# Design review: an antibody Fv against the helical face of HmoA

At the centre of this site is a tyrosine on a target helix, an aromatic ring with a polar tip that several antibody loops reach at once. The target is the heme-degrading monooxygenase HmoA from Actinomycetes, and the binder is an antibody Fv, a paired heavy and light variable domain.

Target sequence: MITLVNKVTVTGDLAEFERAHSAVAEFMRVQPGARRFQLLRSAEDPTVFVEVAEWESRDHHARALAAPGFYERAGVMRSLAEFERAMYDVVRTEEPSSGA

Starting design: VH: QVQLLESGGKLVKPGGSLRLSCAASGFTSDDVAMIWIRQAPGKGLEWISYIQLDVDYPIYADSLMGRFTISRDNAKNSLYLQMNSLRTEDTAVYYCARQVLKKDPGGPYVVFIDHWGQGTLVTVSS VL: DIVMTQSPLSLPVTPGEPASISCRSSQSLLSDDGKLYLEWYLQKPGQSPQLLIYLGSNRYSGVPDRFSGSGSGTDFTLKISRVEAEDAGVYYCMQRFQIPYTFGGGTKVEIK

Modelled complex:
Amino acid sequence: MITLVNKVTVTGDLAEFERAHSAVAEFMRVQPGARRFQLLRSAEDPTVFVEVAEWESRDHHARALAAPGFYERAGVMRSLAEFERAMYDVVRTEEPSSGA
Amino acid sequence: QVQLLESGGKLVKPGGSLRLSCAASGFTSDDVAMIWIRQAPGKGLEWISYIQLDVDYPIYADSLMGRFTISRDNAKNSLYLQMNSLRTEDTAVYYCARQVLKKDPGGPYVVFIDHWGQGTLVTVSS
Amino acid sequence: DIVMTQSPLSLPVTPGEPASISCRSSQSLLSDDGKLYLEWYLQKPGQSPQLLIYLGSNRYSGVPDRFSGSGSGTDFTLKISRVEAEDAGVYYCMQRFQIPYTFGGGTKVEIK
């Protein structure tokens, strides 16, 4: 299990970015090894988003990027925003206490 | 503008090792991946590996059987192919190539391999 | 792996005459986006391959309009309307539909 965290700063039209991101997300969620994807918007700056994407492995993610149509879709999205991404391993998950 | 230069090809005995380099210049944000492709003498082309520039994770052809490893030196814009346990069937010209994302005026974004280096010859023979 | 089969293996042509090269894939290269993930390359003697056609029918920048690509799902054709001496070399089709990317065996075009 690997988690991609991708900070996105939209520099173009926000509505167009949201449509372009939706097209990429639709493509990626059917790729082998795709897990849960979340797109978070900053409460303080509506042009800033964070994508948190879970994949079964780095190999699955790399193969999804290499799949036909990924970069062709992502090109529109990349023209509308700046991206800063990194991969993370989950160190710890804390569940809420039940009934304490 | 973009220049790719492979180096390190030479004569090596079976079972030996060799590291190839691909030095790149003129890269832009449009460059999305680097690819190693080889061509045995008088034969066709064979894809052997692929690495996206932004994730630094290589994908290899199954035919390599774990004998080849890619690494990058981002400071020098260089890609390396470490080849181990070389066999006579690994004799080939080795090319590096780049994959780019482009948008034609009025058209969609497209991805293709637009530039290949000159190649470097690896000969595996006793 | 997707097998790419080219024909003919060798194609002697007279300058000024048309040429046609066939490529067949073992499975459809048509993606859900409606695009055909096939490329054509020319390798001139002593040179590295150069891109001619991408996505089945699009000419790469600087490629003369005498080159045209066409095809459907599994059957693809590269045509040269009037062959010139500089067109000599080995032509390869390549699928970019899935890893591993695979090439046809090549078609050697020779000028008579």

Residues are numbered sequentially along each chain shown, not by an antibody scheme. The prefixes H: and L: mark the binder's heavy and light chains; target residues carry no prefix and are called target residues.

The central tyrosine is target Tyr71. Around it lie small and greasy residues (Ala62, Leu65, Ala66), an acid (Glu72) and several arginines, including Arg58, Arg78 and Arg85. In the starting design, H:Val32, H:Gln52, H:Leu101 and H:Val111 all touch target Tyr71. H:Asp54 forms a salt bridge with target Arg85, and L:Arg96 forms one with target Glu72. H:Tyr109 lies against target Glu72, Gly75 and Val76.

Structures and outcomes alike are computed, not measured: each effect on binding is judged from how a structure prediction model rated the interface.

## Trial 1: H:V55I

The substitution H:V55I, in CDR-H2, leaves predicted affinity essentially unchanged, and the working design keeps valine. H:Val55 rests against target Leu65 while its backbone hydrogen-bonds to target Arg58. Isoleucine keeps both contacts and, being larger, also reaches target His61 and Ala62. H:Gln52 gains a hydrogen bond to target Tyr71. The extra reach brings no predicted benefit, perhaps because valine already fills most of what this spot offers.

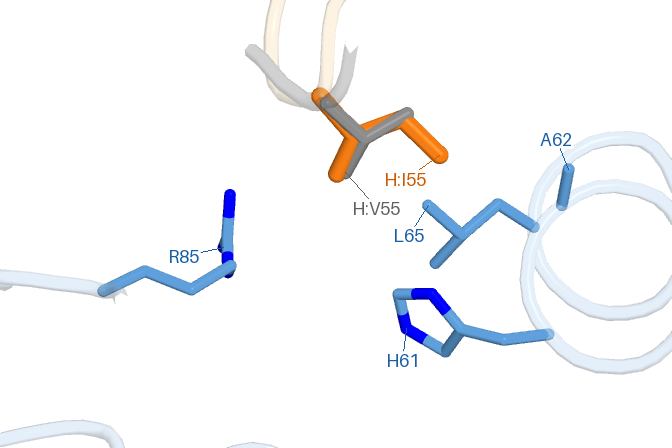
H:V55I beside target His61, Ala62, Leu65 and Arg85, with the old side chain in gray, the new one in orange and the target residues in blue. Dashes in these pictures mark polar contacts in a single prediction; the text counts only contacts that most of the models share.

## Trial 2: H:V111D with L:R96A

This trial pairs H:V111D in CDR-H3 with L:R96A in CDR-L3. Predicted affinity is much lower, so neither substitution is kept. H:Val111 had been lying against target Tyr71 and Glu72, and L:Arg96 had been paired with Glu72 through a salt bridge. Neither replacement holds a lasting contact with the target. The whole pose shifts, and the salt bridge from H:Asp54 to target Arg85 disappears as well. A likely reason is charge: the pair removes a positive partner of target Glu72 and adds a negative side chain near it. The trial cannot say which substitution matters more.

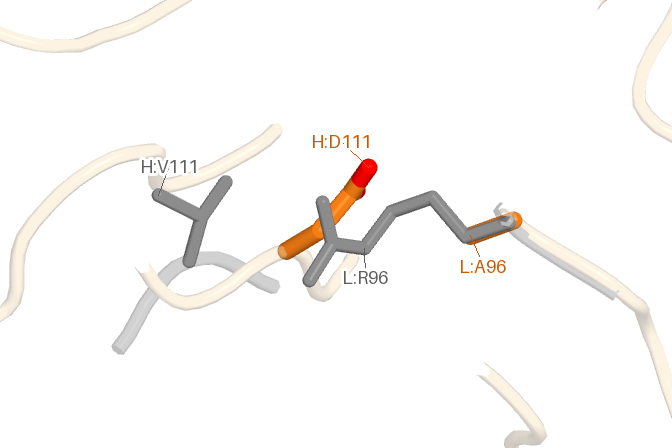
H:V111D and L:R96A, with the old binder laid onto the new pose and no target residue close enough to be drawn.

## Trial 3: H:Q52V

With H:Q52V, in CDR-H2, predicted affinity is higher, and valine enters the working design. The side chain of H:Gln52 had hydrogen-bonded to the backbone of target Ala62 and touched Leu65 and Tyr71. Valine gives up the hydrogen bond and the tyrosine contact, and sits against Ala62 and Leu65 instead. Nearby, H:Asp54 now contacts target Tyr71, including by a hydrogen bond, and its salt bridge moves from Arg85 to Arg78. The light chain loses a hydrogen bond from L:Tyr37 to the backbone of target Gly69. The gain probably reflects a better match in polarity, an apolar side chain facing an apolar patch.

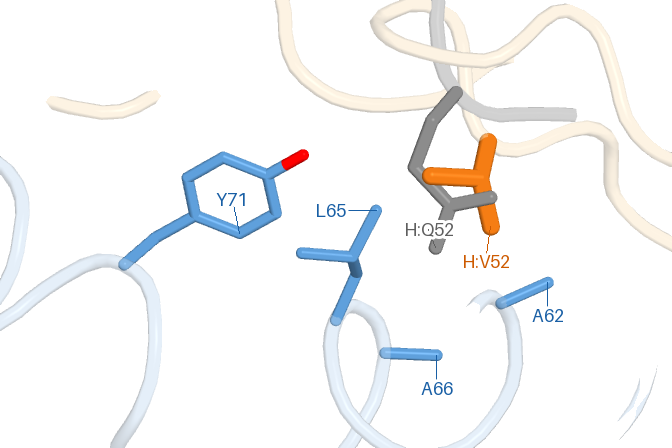
H:V52 in place of H:Gln52, drawn with target Ala62, Leu65, Ala66 and Tyr71.

## Trial 4: H:L101V with L:F97D

Here H:L101V in CDR-H3 is combined with L:F97D in CDR-L3. Predicted affinity is about the same, and the working design stays as it was. H:Leu101 touches target Tyr71, and the smaller valine still does. L:Phe97 only grazes target Pro68, as does the aspartate that replaces it. L:Asp33 picks up a salt bridge with target Arg73, without visible profit. The likely reading is that valine is still large enough to meet the tyrosine, while position 97 of the light chain sits too far out to matter much.

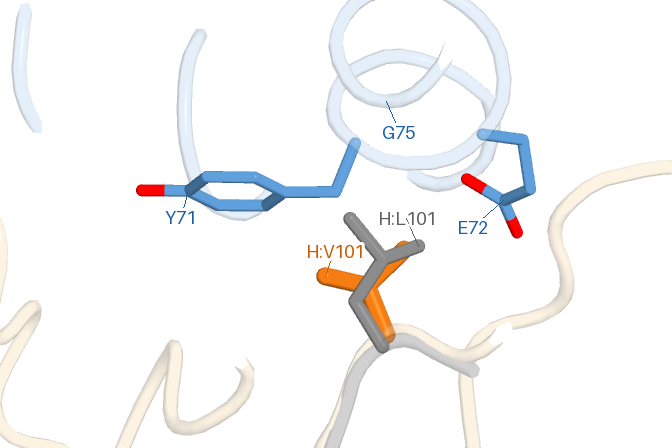
H:L101V, drawn with target Tyr71, Glu72 and Gly75.

## Trial 5: H:D54E with H:V111T

H:D54E in CDR-H2 and H:V111T in CDR-H3 are made together. Predicted affinity is higher again, and both are carried forward. H:Asp54 had bridged to target Arg78 and bonded to Arg85 only through its backbone; the longer glutamate forms salt bridges with both arginines and keeps its hydrogen bond to target Tyr71. H:Val111 had touched Tyr71 and Glu72. Threonine drops the tyrosine but hydrogen-bonds to Glu72 through both side chain and backbone. Some contacts go, including the salt bridge from L:Arg96 to Glu72. Extra length on an acid between two arginines is a plausible reason for the gain, though the threonine may share in it.

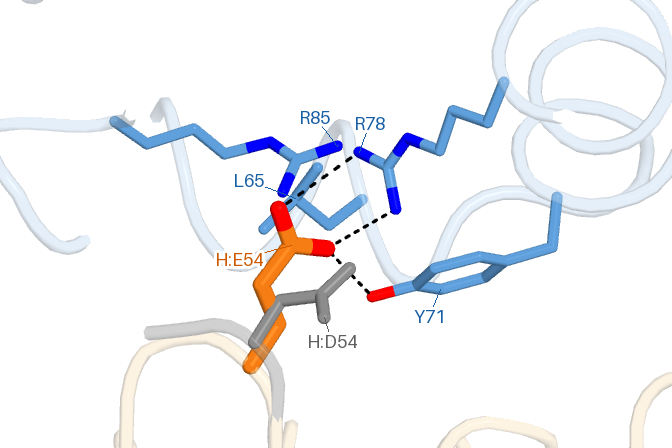
H:D54E, drawn with target Leu65, Tyr71, Arg78 and Arg85.

## Trial 6: H:E54K with H:Y109W

This trial joins H:E54K in CDR-H2 to H:Y109W in CDR-H3. Predicted affinity is much lower, and the working design keeps glutamate and tyrosine. H:Glu54 had held target Arg78 and Arg85 by salt bridges and Tyr71 by a hydrogen bond. Lysine loses all of these, keeping only contact with Arg85 and a backbone hydrogen bond to it. Tryptophan, by contrast, still covers target Glu72, Gly75 and Val76 and adds a hydrogen bond to the backbone of Gly75. The contacts point to charge repulsion between lysine and the arginines as the likelier cause, but the two substitutions are not separated.

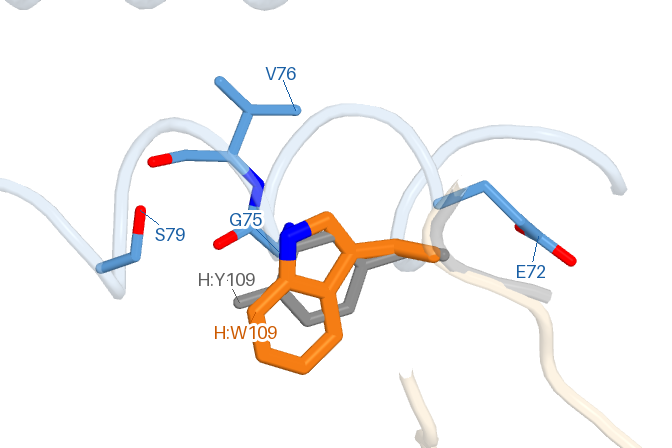
H:Y109W, drawn with target Glu72, Gly75, Val76 and Ser79.

## Trial 7: H:V32P with L:F97M

H:V32P in CDR-H1 is paired with L:F97M in CDR-L3. Predicted affinity is higher, and both substitutions join the working design. H:Val32 rests on target Tyr71, and proline does the same. L:Met97 grazes target Pro68 much as phenylalanine did. The visible change is at a neighbour: H:Glu54 now also lies against target Leu65 and Tyr71. That added contact may be the source of the gain, but this trial alone does not show which substitution brings it.

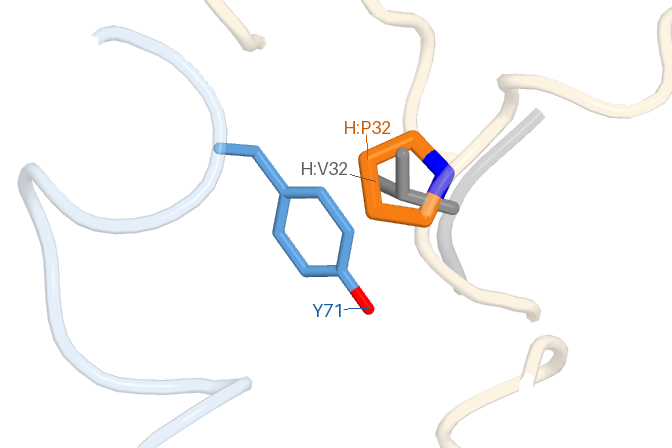
H:V32P, drawn with target Tyr71.

## Trial 8: H:P32Y with H:E54Y

Two tyrosines are introduced, H:P32Y in CDR-H1 and H:E54Y in CDR-H2. Predicted affinity is much lower, and both are dropped. H:Tyr32 keeps the contact with target Tyr71 and adds contact and a hydrogen bond with Arg78. H:Tyr54 still touches Leu65 and Arg85, but the salt bridges to Arg78 and Arg85 and the hydrogen bond to Tyr71 are gone. A hydrogen bond from H:Tyr57 to target Asp59 is lost too. The missing negative charge opposite two arginines is the most evident deficit, though H:P32Y may also contribute.

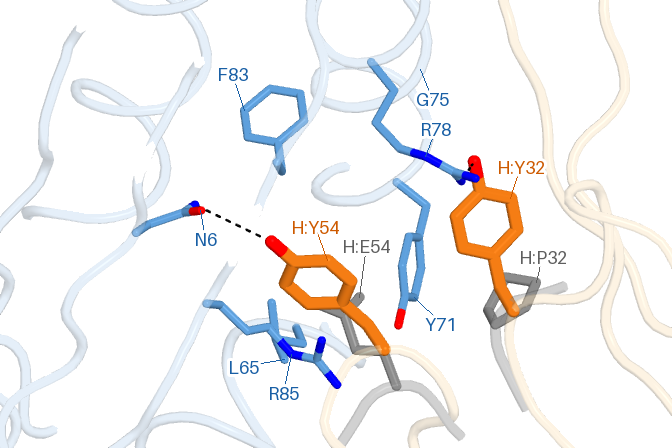
H:P32Y and H:E54Y, drawn with target Asn6, Leu65, Tyr71, Gly75, Arg78, Phe83 and Arg85.

## Trial 9: H:Y50R with H:Y109H

The substitutions are H:Y50R in CDR-H2 and H:Y109H in CDR-H3. Predicted affinity is much lower, and the working design retains both tyrosines. Most direct contacts survive: H:Arg50 still touches target Ala66, and H:His109 still meets Glu72, Gly75 and Val76, with a new hydrogen bond to the backbone of Gly75. Around them, however, H:Glu54 and H:Leu101 both lose their contact with target Tyr71. A charged arginine is a poor match for small, apolar Ala66, which may be part of the reason. The contacts do not settle how the blame divides.

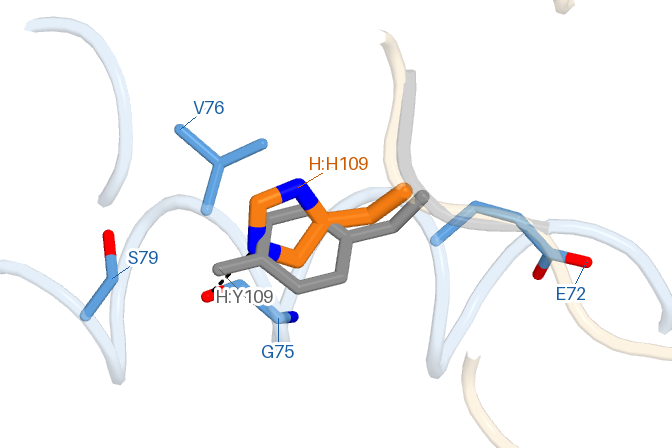
H:Y109H, drawn with target Glu72, Gly75, Val76 and Ser79.

## Trial 10: H:Y50F with L:D32K

H:Y50F in CDR-H2 is tested with L:D32K in CDR-L1. Predicted affinity is essentially unchanged, and neither substitution is adopted. Phenylalanine rests on target Ala66 just as tyrosine did. L:Asp32 makes no lasting contact with the target, and neither does lysine, although nearby L:Asp33 gains a salt bridge with target Arg73. The aromatic ring, rather than the hydroxyl, is probably what position 50 supplies.

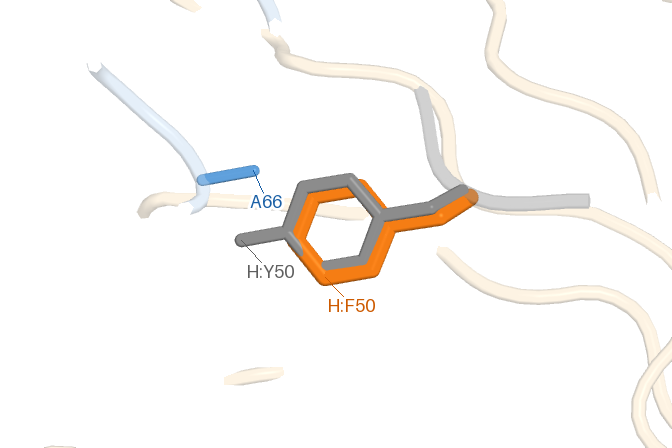
H:Y50F, drawn with target Ala66.

## Trial 11: L:Y37L

For L:Y37L, a single substitution in CDR-L1, predicted affinity does not move appreciably, and tyrosine stays. L:Tyr37 lies against target Pro68, and leucine takes up the same contact. The only listed loss is elsewhere, where H:Ile59 no longer touches target Ala62. Since leucine is also apolar and fairly large, it likely serves proline about as well as the aromatic ring does.

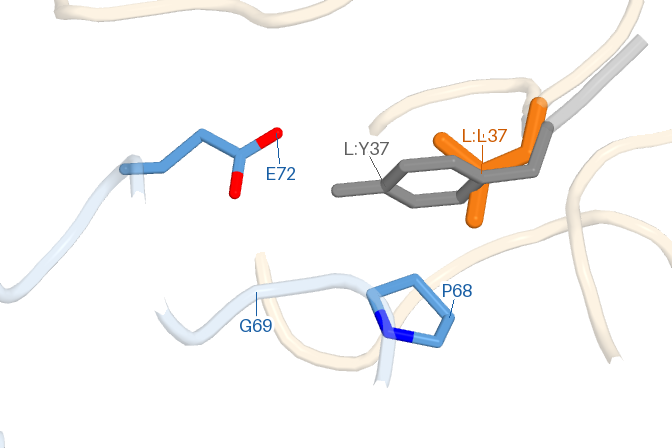
L:Y37L, drawn with target Pro68, Gly69 and Glu72.

## Trial 12: H:P32A with H:D56A

Alanine replaces two residues at once, through H:P32A in CDR-H1 and H:D56A in CDR-H2. Predicted affinity is much lower, and the working design is left alone. H:Ala32 still touches target Tyr71. H:Asp56 had only brushed target Arg58, and alanine loses even that. The wider losses are more telling: H:Glu54 no longer lies against Leu65 and Tyr71, and H:Tyr57 loses its hydrogen bond to target Asp59. Those lost contacts probably contribute, but the drop cannot be assigned to either alanine.

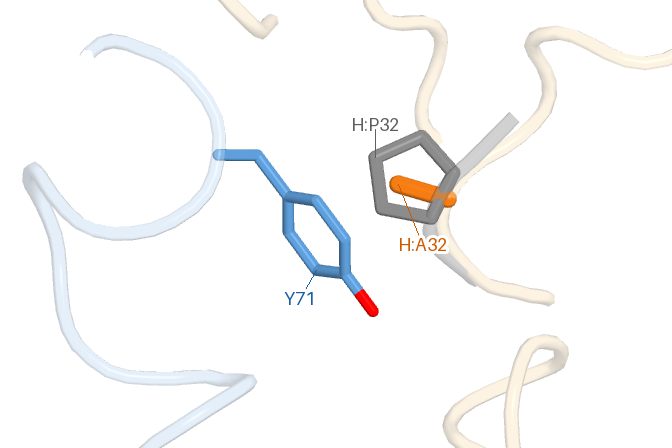
H:P32A, drawn with target Tyr71.

## Trial 13: L:Y37I with L:M97Y

Both substitutions are in the light chain, L:Y37I in CDR-L1 and L:M97Y in CDR-L3. Predicted affinity is about level, so the working design is unchanged. Isoleucine keeps the contact with target Pro68 that tyrosine made, and residue 97 still only skims the same proline. This edge of the site seems to accept various side chains, presumably because an apolar surface at position 37 is enough for Pro68.

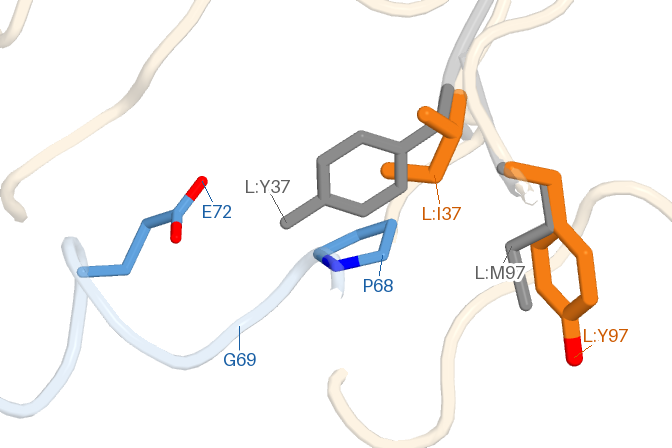
L:Y37I and L:M97Y, drawn with target Pro68, Gly69 and Glu72.

## Trial 14: H:P32V

H:P32V puts valine back in CDR-H1 with everything else held fixed. Predicted affinity is lower, so proline stays. Valine touches target Tyr71, as proline does, so the direct contact does not explain the result. What changes is H:Glu54, which loses its contact with Leu65 and Tyr71 while gaining a backbone hydrogen bond to Arg85. The loss of that packing is the likeliest visible reason. This trial isolates position 32 and supports proline over valine there.

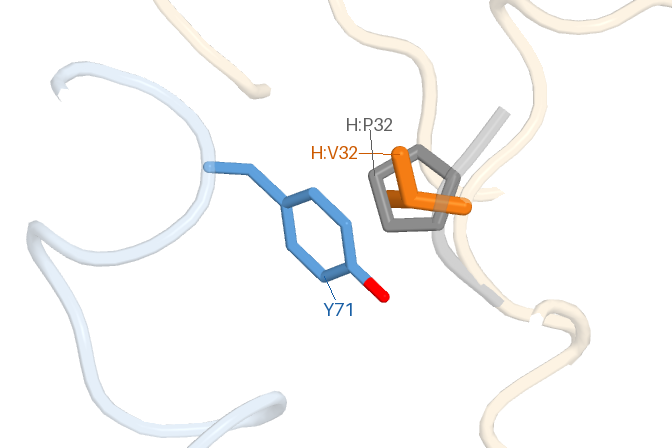
H:P32V, drawn with target Tyr71.

## Trial 15: L:D33N with L:R96Y

L:D33N in CDR-L1 accompanies L:R96Y in CDR-L3. Predicted affinity shows no real change, and neither is kept. L:Asp33 lightly meets target Gly69 and Arg73, and asparagine does the same without the charge. L:Arg96 no longer pairs with target Glu72 in the working design; it only skirts Pro68, and so does tyrosine. With such slight contacts at stake, the lack of effect is unsurprising.

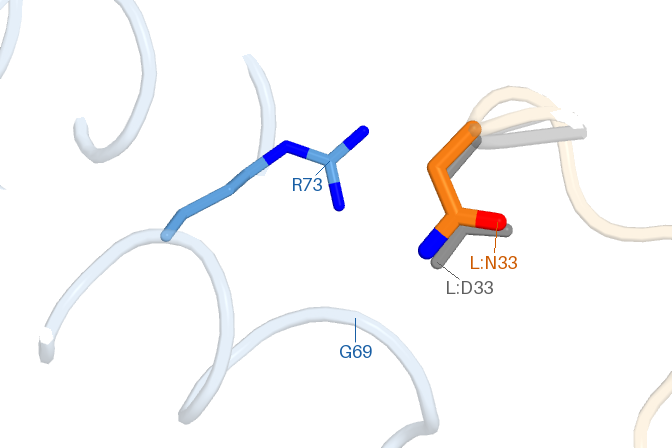
L:D33N, drawn with target Gly69 and Arg73.

## Trial 16: H:P32V with H:E54D

H:P32V in CDR-H1 is combined with H:E54D in CDR-H2. Predicted affinity is lower, and the working design keeps proline and glutamate. Valine again touches target Tyr71. The shorter aspartate retains contact and a hydrogen bond with Tyr71, but loses Leu65 and the salt bridges to Arg78 and Arg85, leaving a backbone hydrogen bond to Arg85. Its shorter reach may explain those losses. Yet H:P32V alone also lowers predicted affinity, so no separate cost of aspartate is established.

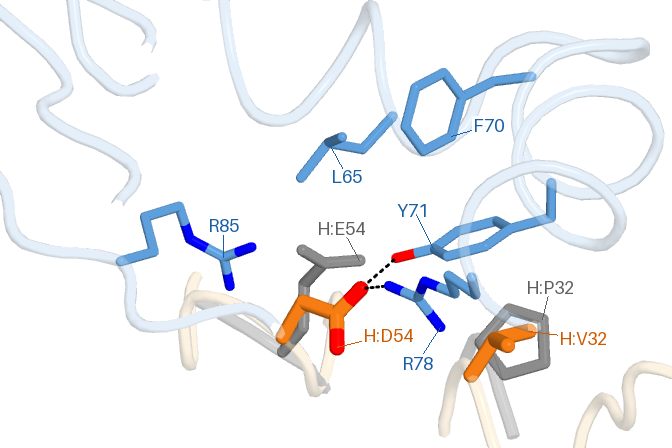
H:P32V and H:E54D, drawn with target Leu65, Phe70, Tyr71, Arg78 and Arg85.

## The resulting design

The best design is the one reached with H:V32P and L:F97M, which also carries H:Q52V, H:D54E and H:V111T. Its predicted affinity is much higher than that of the starting design.

Final design: VH: QVQLLESGGKLVKPGGSLRLSCAASGFTSDDPAMIWIRQAPGKGLEWISYIVLEVDYPIYADSLMGRFTISRDNAKNSLYLQMNSLRTEDTAVYYCARQVLKKDPGGPYVTFIDHWGQGTLVTVSS VL: DIVMTQSPLSLPVTPGEPASISCRSSQSLLSDDGKLYLEWYLQKPGQSPQLLIYLGSNRYSGVPDRFSGSGSGTDFTLKISRVEAEDAGVYYCMQRMQIPYTFGGGTKVEIK

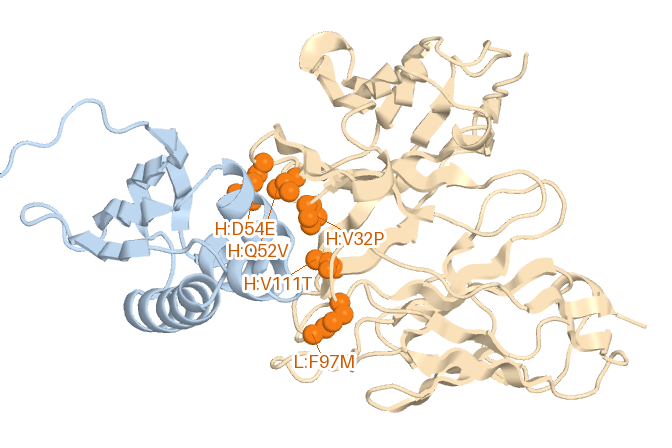
The whole final complex, with the target in pale blue, the binder in pale orange and the side chains that differ from the start as orange spheres.

## What this target wants from a binder

The predictions favor a heavy chain built around target Tyr71 and its neighbours. At H:52, a compact apolar side chain suits Ala62 and Leu65; valine over glutamine is among the clearest lessons, because it was tested alone. At H:32, proline is favored over valine, also in isolation. Alanine and tyrosine there appeared only in pairs that did much worse, so their own cost is uncertain.

At H:54, the predictions favor an acid that can reach both Arg78 and Arg85. Glutamate arrived alongside H:V111T, so its advantage over aspartate is likely rather than proven. Lysine and tyrosine there both accompanied large predicted losses, and a positive charge facing these arginines is best avoided.

At H:50, an aromatic ring against Ala66 is enough, with or without a hydroxyl; arginine is a risk. H:109 is best left as tyrosine for now, since tryptophan and histidine were seen only in losing pairs. At H:111, threonine can hydrogen-bond to Glu72, while an acid there looks unwise, though neither was tested alone. H:55 accepts valine or isoleucine, and H:101 appears to accept leucine or valine against Tyr71.

The light chain is more forgiving. L:37 needs an apolar surface for Pro68, which tyrosine, leucine and isoleucine all seem to provide. L:97 tolerates wide variation, and L:33 and L:96 offer little leverage in the later working design. The predictions therefore favor spending effort first on the heavy-chain contacts with Tyr71, the apolar patch and the arginine pair.